The surface this binder covers has two parts, a stretch of helix and the strands that lie beside it. The target is a NIPSNAP family protein from a Chloroflexota bacterium, possibly just one domain of it, and the binder is a nanobody. Every structure and every effect on binding here comes from computation, not experiment.

The target sequence: MIYELRIYEAAPGKMPALHARFRDHTMRIFGNHGMEVVGFWTYAHGGWSDQLVYIMRFDSMEDRAAKWAAFAADEEWREVVTESQRDGSLTTRIRSDILAATDYSPMQ

The starting nanobody: QVQLVESGGGLVQVGGSLRLSCVVSGSVSDMLEMGWYRQAPGKRREMVADIMNDGSAFYAGSVKGRFTISRDNAKKTSYLQMNNVKPEDTGVYYCRLWSSDDYWGQGTQVTVSS

Predicted starting complex, target first:
């Protein structure tokens, strides 16, 4: 198992649209591709107010690569991206970190 | 427009070496992840190697220890060093750039001959 930590930095004024895209579309499309999300967070303290944090879980790097490629090619997703970004990108930067559990982690 | 151009493909003998290059042209906001995929005739496209913007590299089990991915962010280029090639490494090799969008090259043929 591997985990992927992703941090989206929203474009100015775009946090509500970013949340709406995840709430109304992205979570379902992730589910259609078997992409398991551990959770979504914003910073209660620290961090920046324009950051959305989430963690995904994959069986392997090969599993991750296949699922992200299928998700990116999904026609419904491509339409969602086009419509949600008519007035510009929702994000300025995306961070991705691949994490491996330590042997003492409760989440393996 | 963003374009990815692979080069360095060709014929190589079993046990030999080959180095592939992929140059990104155009404006991208963030080059989060660069990778190499391959597709043999009649098979699905599979991940070969992947490299994050911090230099962390990941490999498919079938190539681990034989292939090395690297990137030069200043040149907007990724490289795949293929050593000790095997017949099963034959296929079209595609460069991938993952950013806020997903970009692919047109592919370069690698043929491993006995």

Numbering runs sequentially along each chain, with no antibody scheme. At the start, the nanobody's Glu33 and Asp50 both form salt bridges with the target's Arg64, while its framework and CDR3 rest on the helical surface. Throughout, swapped residues belong to the binder, and the residues they touch belong to the target.

We begin with Leu32 to Val in CDR1, Tyr59 to Leu in CDR2 and Arg96 to Pro in CDR3. Leu32 lies against Ile94, Arg95 and Ser96, Tyr59 grazes Glu62, and Arg96 skims Ala65, Trp68 and Ala69. Predicted affinity falls, and no reliable pose emerges. Proline may strain the backbone, but the three effects cannot be separated.

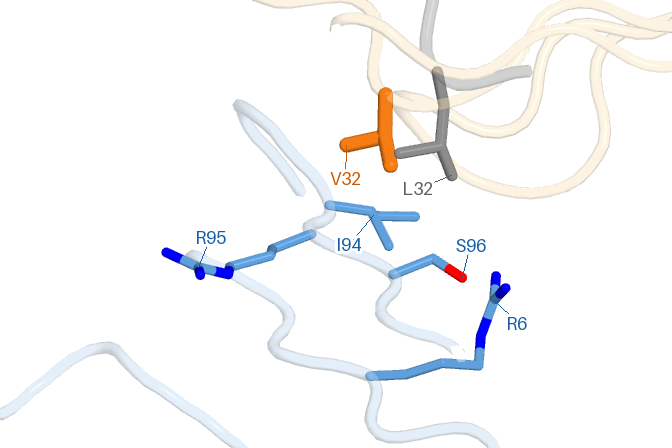
Leu32 to Val near the target's Ile94, Arg95 and Ser96, with the old side chain gray, the new one orange and target residues blue. Each close-up shows one of several predicted models, with close polar atoms joined by dashes; the description keeps to bonds found in a majority of the models.

Next is Asp30 to Asn, in CDR1, where the aspartate brushes Arg93 and Ile94. This variant is less likely to bind, by the model, and its placement is uncertain. Asparagine keeps the shape but drops the charge, perhaps losing an attraction to Arg93.

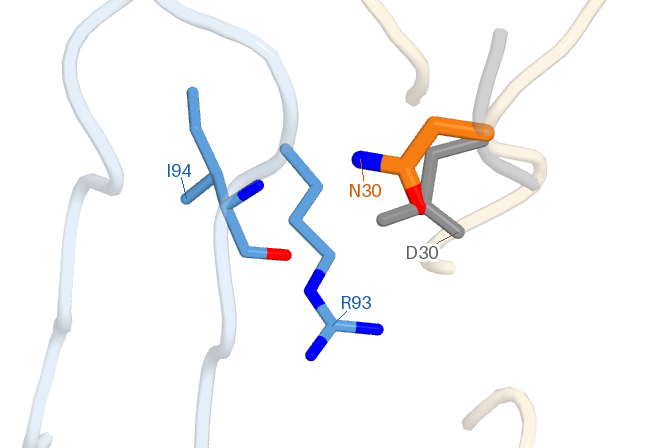
Asp30 to Asn beside the target's Arg93 and Ile94.

Now take Leu32 to Tyr, Met52 to Phe and Ser100 to Leu, one in each CDR. Leu32 covers Ile94 through Ser96, while Met52 only just reaches Ser96 and Ser100 only just reaches Ile94. Predicted affinity rises, and this becomes the running best. Tyr32 sits against Ile94 and Ser96, Phe52 against Ser96 and Ile98, and Leu100 against Thr92 and Arg93. Together the larger side chains probably bury more strand surface, although the binder's Trp98 loses Trp68 and its Asp102 loses Ala72.

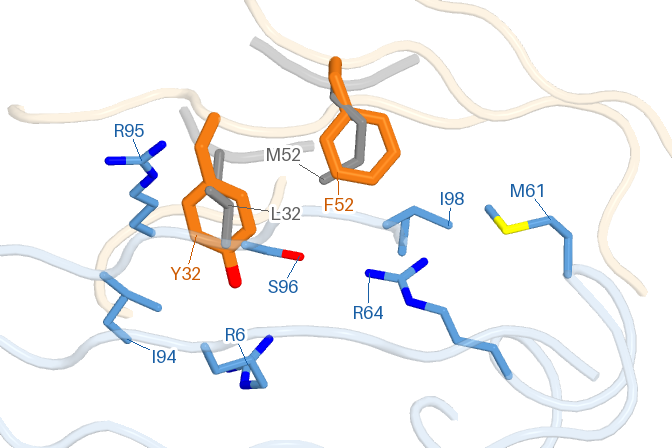
Leu32 to Tyr and Met52 to Phe, with the target's Ile94, Arg95, Ser96 and Ile98.

From there, Leu100 to Phe replaces the side chain resting on Thr92 and Arg93. Predicted affinity drops steeply, leaving no dependable pose. A rigid ring may not fit where branched leucine does.

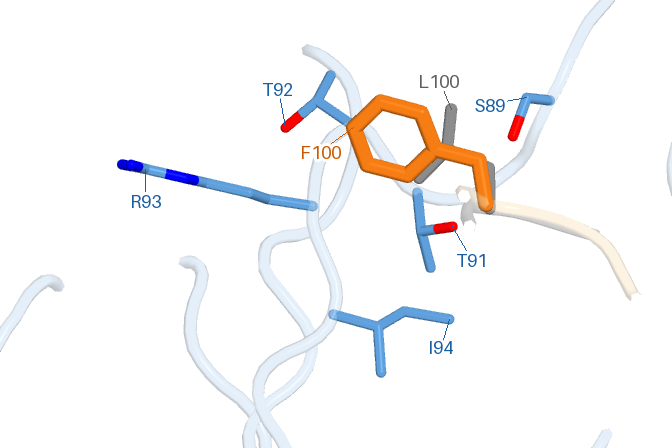
Leu100 to Phe, overlaid on the earlier pose, near the target's Thr91 through Ile94.

Tyr59 to Trp enlarges a residue that only grazes Glu62. Predicted affinity holds about level, and the running best keeps tyrosine. Tryptophan grazes Glu62 too, suggesting a peripheral position. Elsewhere, the contacts with Trp68 and Ala72 return, while the binder's Phe58 leaves Ile98.

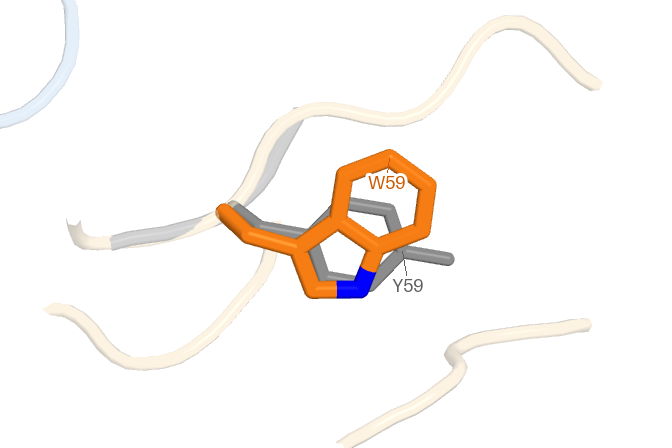
Tyr59 to Trp, with no target residue near enough to draw.

The next variant combines Glu33 to Ala, Phe52 to Trp and Arg96 to Gly. The old residues bridge to Arg64, cover Ser96 and Ile98, and lean on Ala69, respectively. By the model, binding becomes far less likely, with no convincing pose. The missing charge, the bulkier ring and a looser backbone are all possible causes.

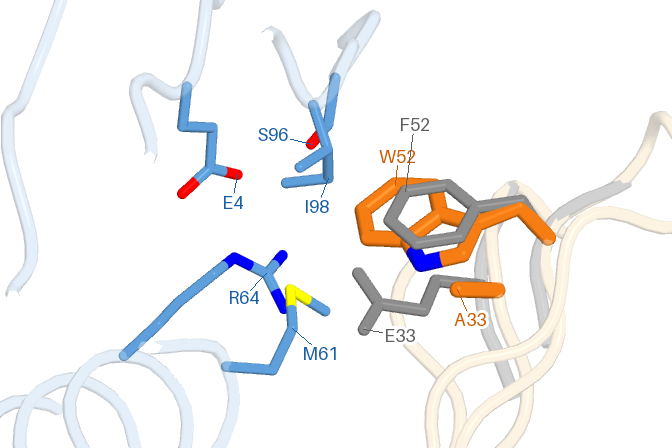
Glu33 to Ala and Phe52 to Trp, overlaid on the earlier pose, near the target's Arg64, Ser96 and Ile98.

Phe52 to Met, on its own, puts the starting residue back in place of the ring over Ser96 and Ile98. Predicted affinity falls sharply, and the model cannot settle on a pose. Methionine is tolerated in the starting design, so the ring seems to matter particularly alongside Tyr32 and Leu100.

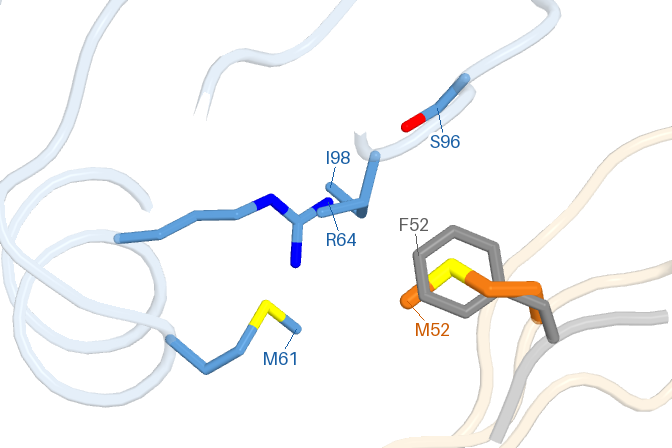
Phe52 to Met near the target's Met61, Arg64, Ser96 and Ile98.

What about Phe52 to Pro, at that same contact with Ser96 and Ile98? The variant is much less likely to bind, by the model, and has no trustworthy placement. Proline offers little reach and may also distort CDR2.

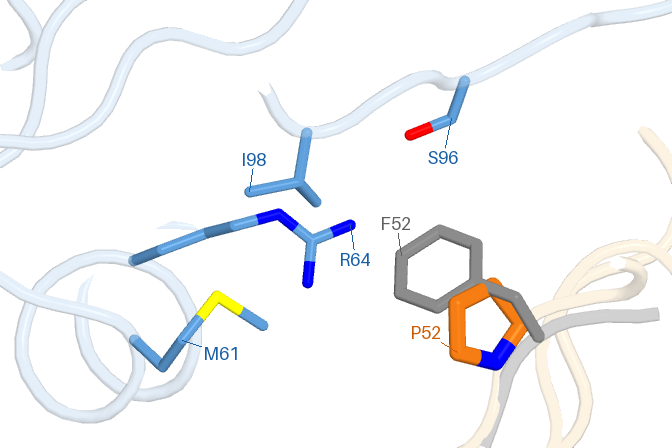
Phe52 to Pro, overlaid on the earlier pose, near the target's Ser96 and Ile98.

Phe52 to Leu offers Ser96 and Ile98 a branched hydrophobic side chain. There is a large fall in predicted affinity, and the pose is unresolved. Hydrophobicity alone is apparently not enough here.

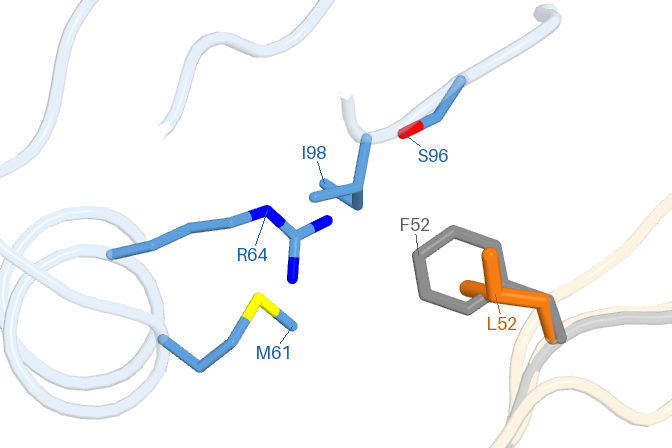
Phe52 to Leu, overlaid on the earlier pose, near the target's Ser96 and Ile98.

Then come Tyr32 to Phe, Glu33 to Leu and Phe58 to Gly. Tyr32 meets Ile94 and Ser96, Glu33 pairs with Arg64, and Phe58, in CDR2, spans Met61 and Ile98. Predicted affinity plunges, and no firm pose remains. A hydroxyl, a charge and a whole ring vanish together, so we cannot blame any one.

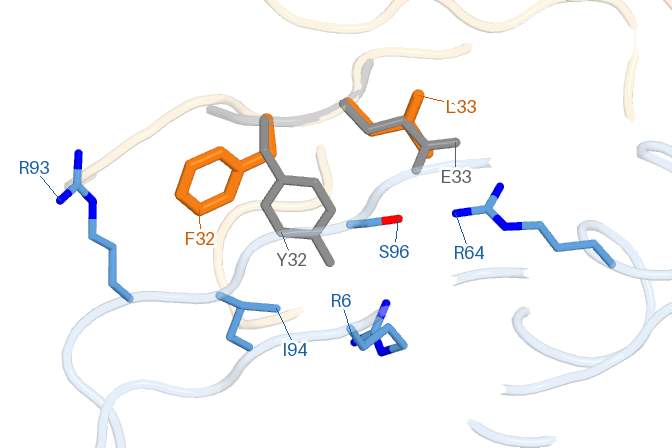
Tyr32 to Phe and Glu33 to Leu, overlaid on the earlier pose, near the target's Arg64, Ile94 and Ser96.

Phe52 to Val sets a short, branched residue opposite Ser96 and Ile98. The model finds binding far less likely and cannot place the nanobody with confidence. Like methionine, proline and leucine, valine lacks the broad, flat face that this spot seems to favor.

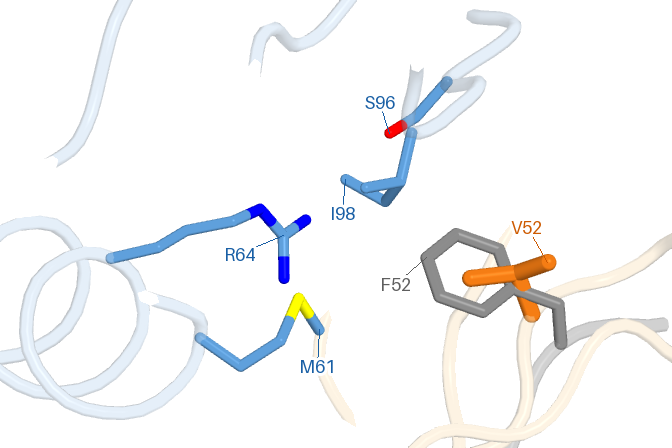
Phe52 to Val, overlaid on the earlier pose, near the target's Ser96 and Ile98.

Arg96 to Asn shortens and neutralizes the side chain leaning on Ala69. Predicted affinity goes up, giving a new running best. Asn96 has no consistent contact with the target, but the binder's Trp98 now meets Trp68 and Ala72, and its Asp102 regains Ala72, while its Phe58 slips off Ile98. Removing a long, charged side chain may let CDR3 settle against the helix. Yet Tyr59 to Trp shifts contacts similarly with no predicted gain, so they are at most part of the explanation.

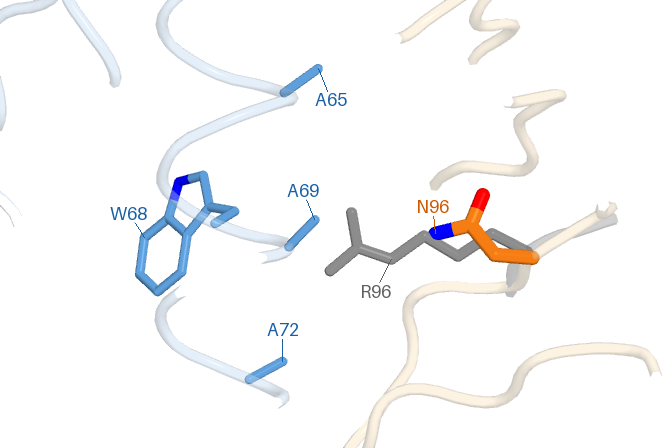
Arg96 to Asn facing the target's Ala65, Trp68, Ala69 and Ala72.

With Asn96 carried forward, Tyr32 to Val trims the residue lying over Ile94 and Ser96. Down goes predicted affinity, by a wide margin. Valine only brushes those two residues, and the binder's Trp104 loses Ala69. It is probably too short to cover the strand.

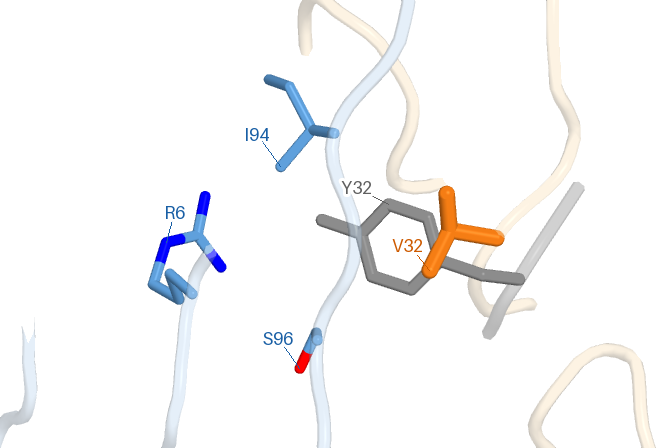
Tyr32 to Val near the target's Arg6, Ile94 and Ser96.

Asp50 to Val, in CDR2, replaces one of the two acids paired with Arg64. This variant is more likely to bind, by the model, and takes over as the running best. Val50 lightly touches Met61, the binder's Phe58 recovers Ile98, and its Trp98 adds Ala69. Burying a charge costs energy, and with Glu33 still serving Arg64, a small nonpolar residue may suit this spot better than a second acid.

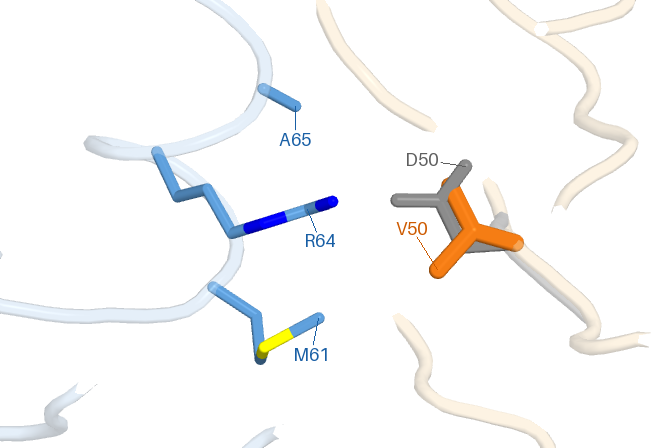
Asp50 to Val near the target's Met61, Arg64 and Ala65.

On that background we have Phe58 to Met, Tyr59 to Ile and Asp102 to Glu. Phe58 covers Met61 and Ile98, Tyr59 skims Glu62, and Asp102, in CDR3, rests on Ala72. Predicted affinity falls a long way. Met58 keeps only Met61, Ile59 has no lasting contact, and Glu102 moves to Ala65 and hydrogen-bonds to the backbone of Ala69. The framework shifts too, with the backbone hydrogen bond to Glu62 passing from the binder's Gly61 to its Met47. The new contacts apparently do not make up for those lost.

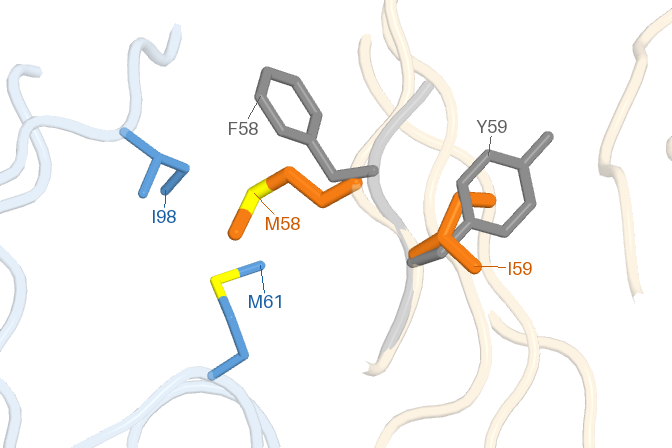
Phe58 to Met and Tyr59 to Ile, with the old binder overlaid on the new pose, near the target's Met61 and Ile98.

Another variant brings together Tyr32 to Trp, Glu33 to Leu and Leu100 to Met. Tyr32 covers Ile94 and Ser96, Glu33 holds Arg64, and Leu100 by now lies along Thr91 through Ile94. Binding is much less likely, by the model, and the nanobody sits differently. Trp32 moves to Arg6 and Trp68, Leu33 grazes Trp68, and Met100 touches Thr92 and makes a backbone hydrogen bond to Thr91. Losing the salt bridge may unseat the binder, though the other swaps could contribute.

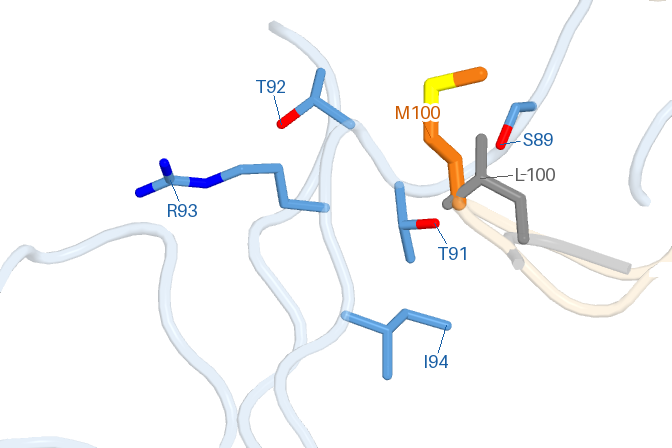
Leu100 to Met beside the target's Ser89 and Thr91 through Ile94.

Trp98 to Val alters the CDR3 residue that spreads over Trp68, Ala69 and Ala72. Predicted affinity drops heavily, with no credible pose. Alanines leave room for a large ring to lie close to the helix, and valine probably cannot fill that space.

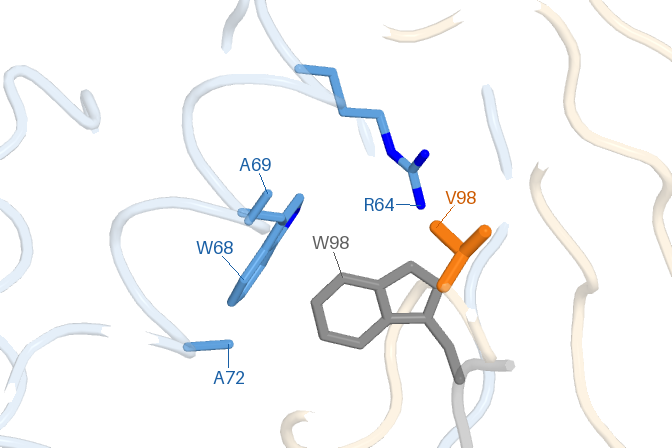
Trp98 to Val, overlaid on the earlier pose, near the target's Trp68, Ala69 and Ala72.

Phe58 to Glu puts an acid in place of the ring on Met61 and Ile98. The model makes this variant far less likely to bind and gives it no secure position. A charge is probably a poor partner for two nonpolar side chains.

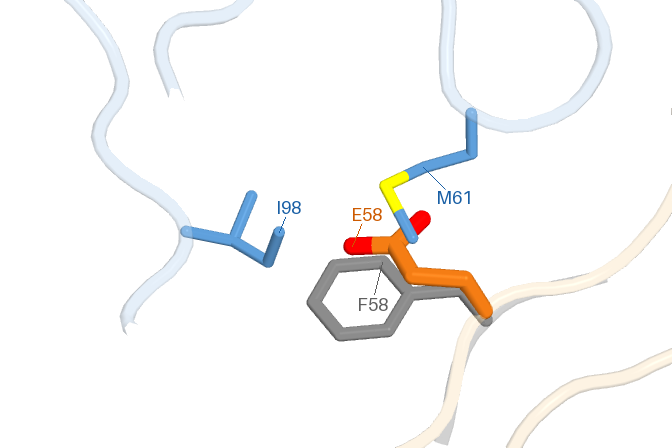
Phe58 to Glu, overlaid on the earlier pose, near the target's Met61 and Ile98.

The best design overall therefore carries Leu32 to Tyr, Asp50 to Val, Met52 to Phe, Arg96 to Asn and Ser100 to Leu. Its predicted affinity is far above that of the start, and its interface is modelled with confidence.

Its sequence: QVQLVESGGGLVQVGGSLRLSCVVSGSVSDMYEMGWYRQAPGKRREMVAVIFNDGSAFYAGSVKGRFTISRDNAKKTSYLQMNNVKPEDTGVYYCNLWSLDDYWGQGTQVTVSS

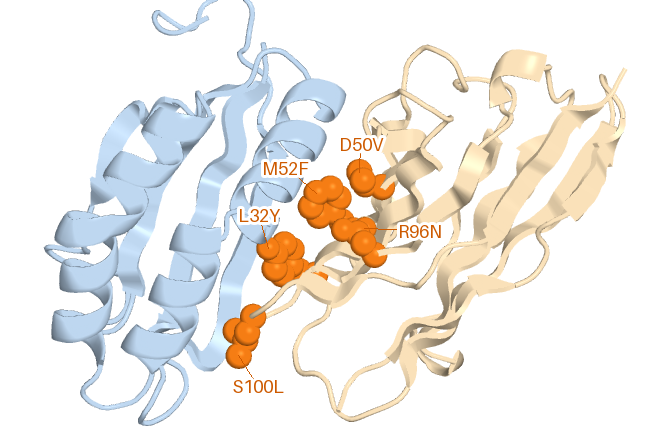
The whole final complex, with the target pale blue, the binder pale orange and the side chains that differ from the start as orange spheres.

So what does this target want? Along its strands, the predictions favor broad side chains on the binder: Tyr32 over Ile94 and Ser96, Phe52 on Ile98, and Leu100 along Thr91 through Ile94. On the helical side, they favor the binder's Phe58 reaching from Met61 across to Ile98, and its Trp98 covering Trp68, Ala69 and Ala72, with framework residues resting on Glu62 and Ala65.

They favor one acid for each of two target arginines: Asp30, which ends up in a salt bridge with Arg93, and Glu33 for Arg64, although Glu33 is never swapped alone. At binder positions 50 and 96, they prefer compact, uncharged valine and asparagine to the original charges. They argue against valine at binder position 32 or 98, a nonaromatic residue at 52, an acid at 58 and phenylalanine at 100.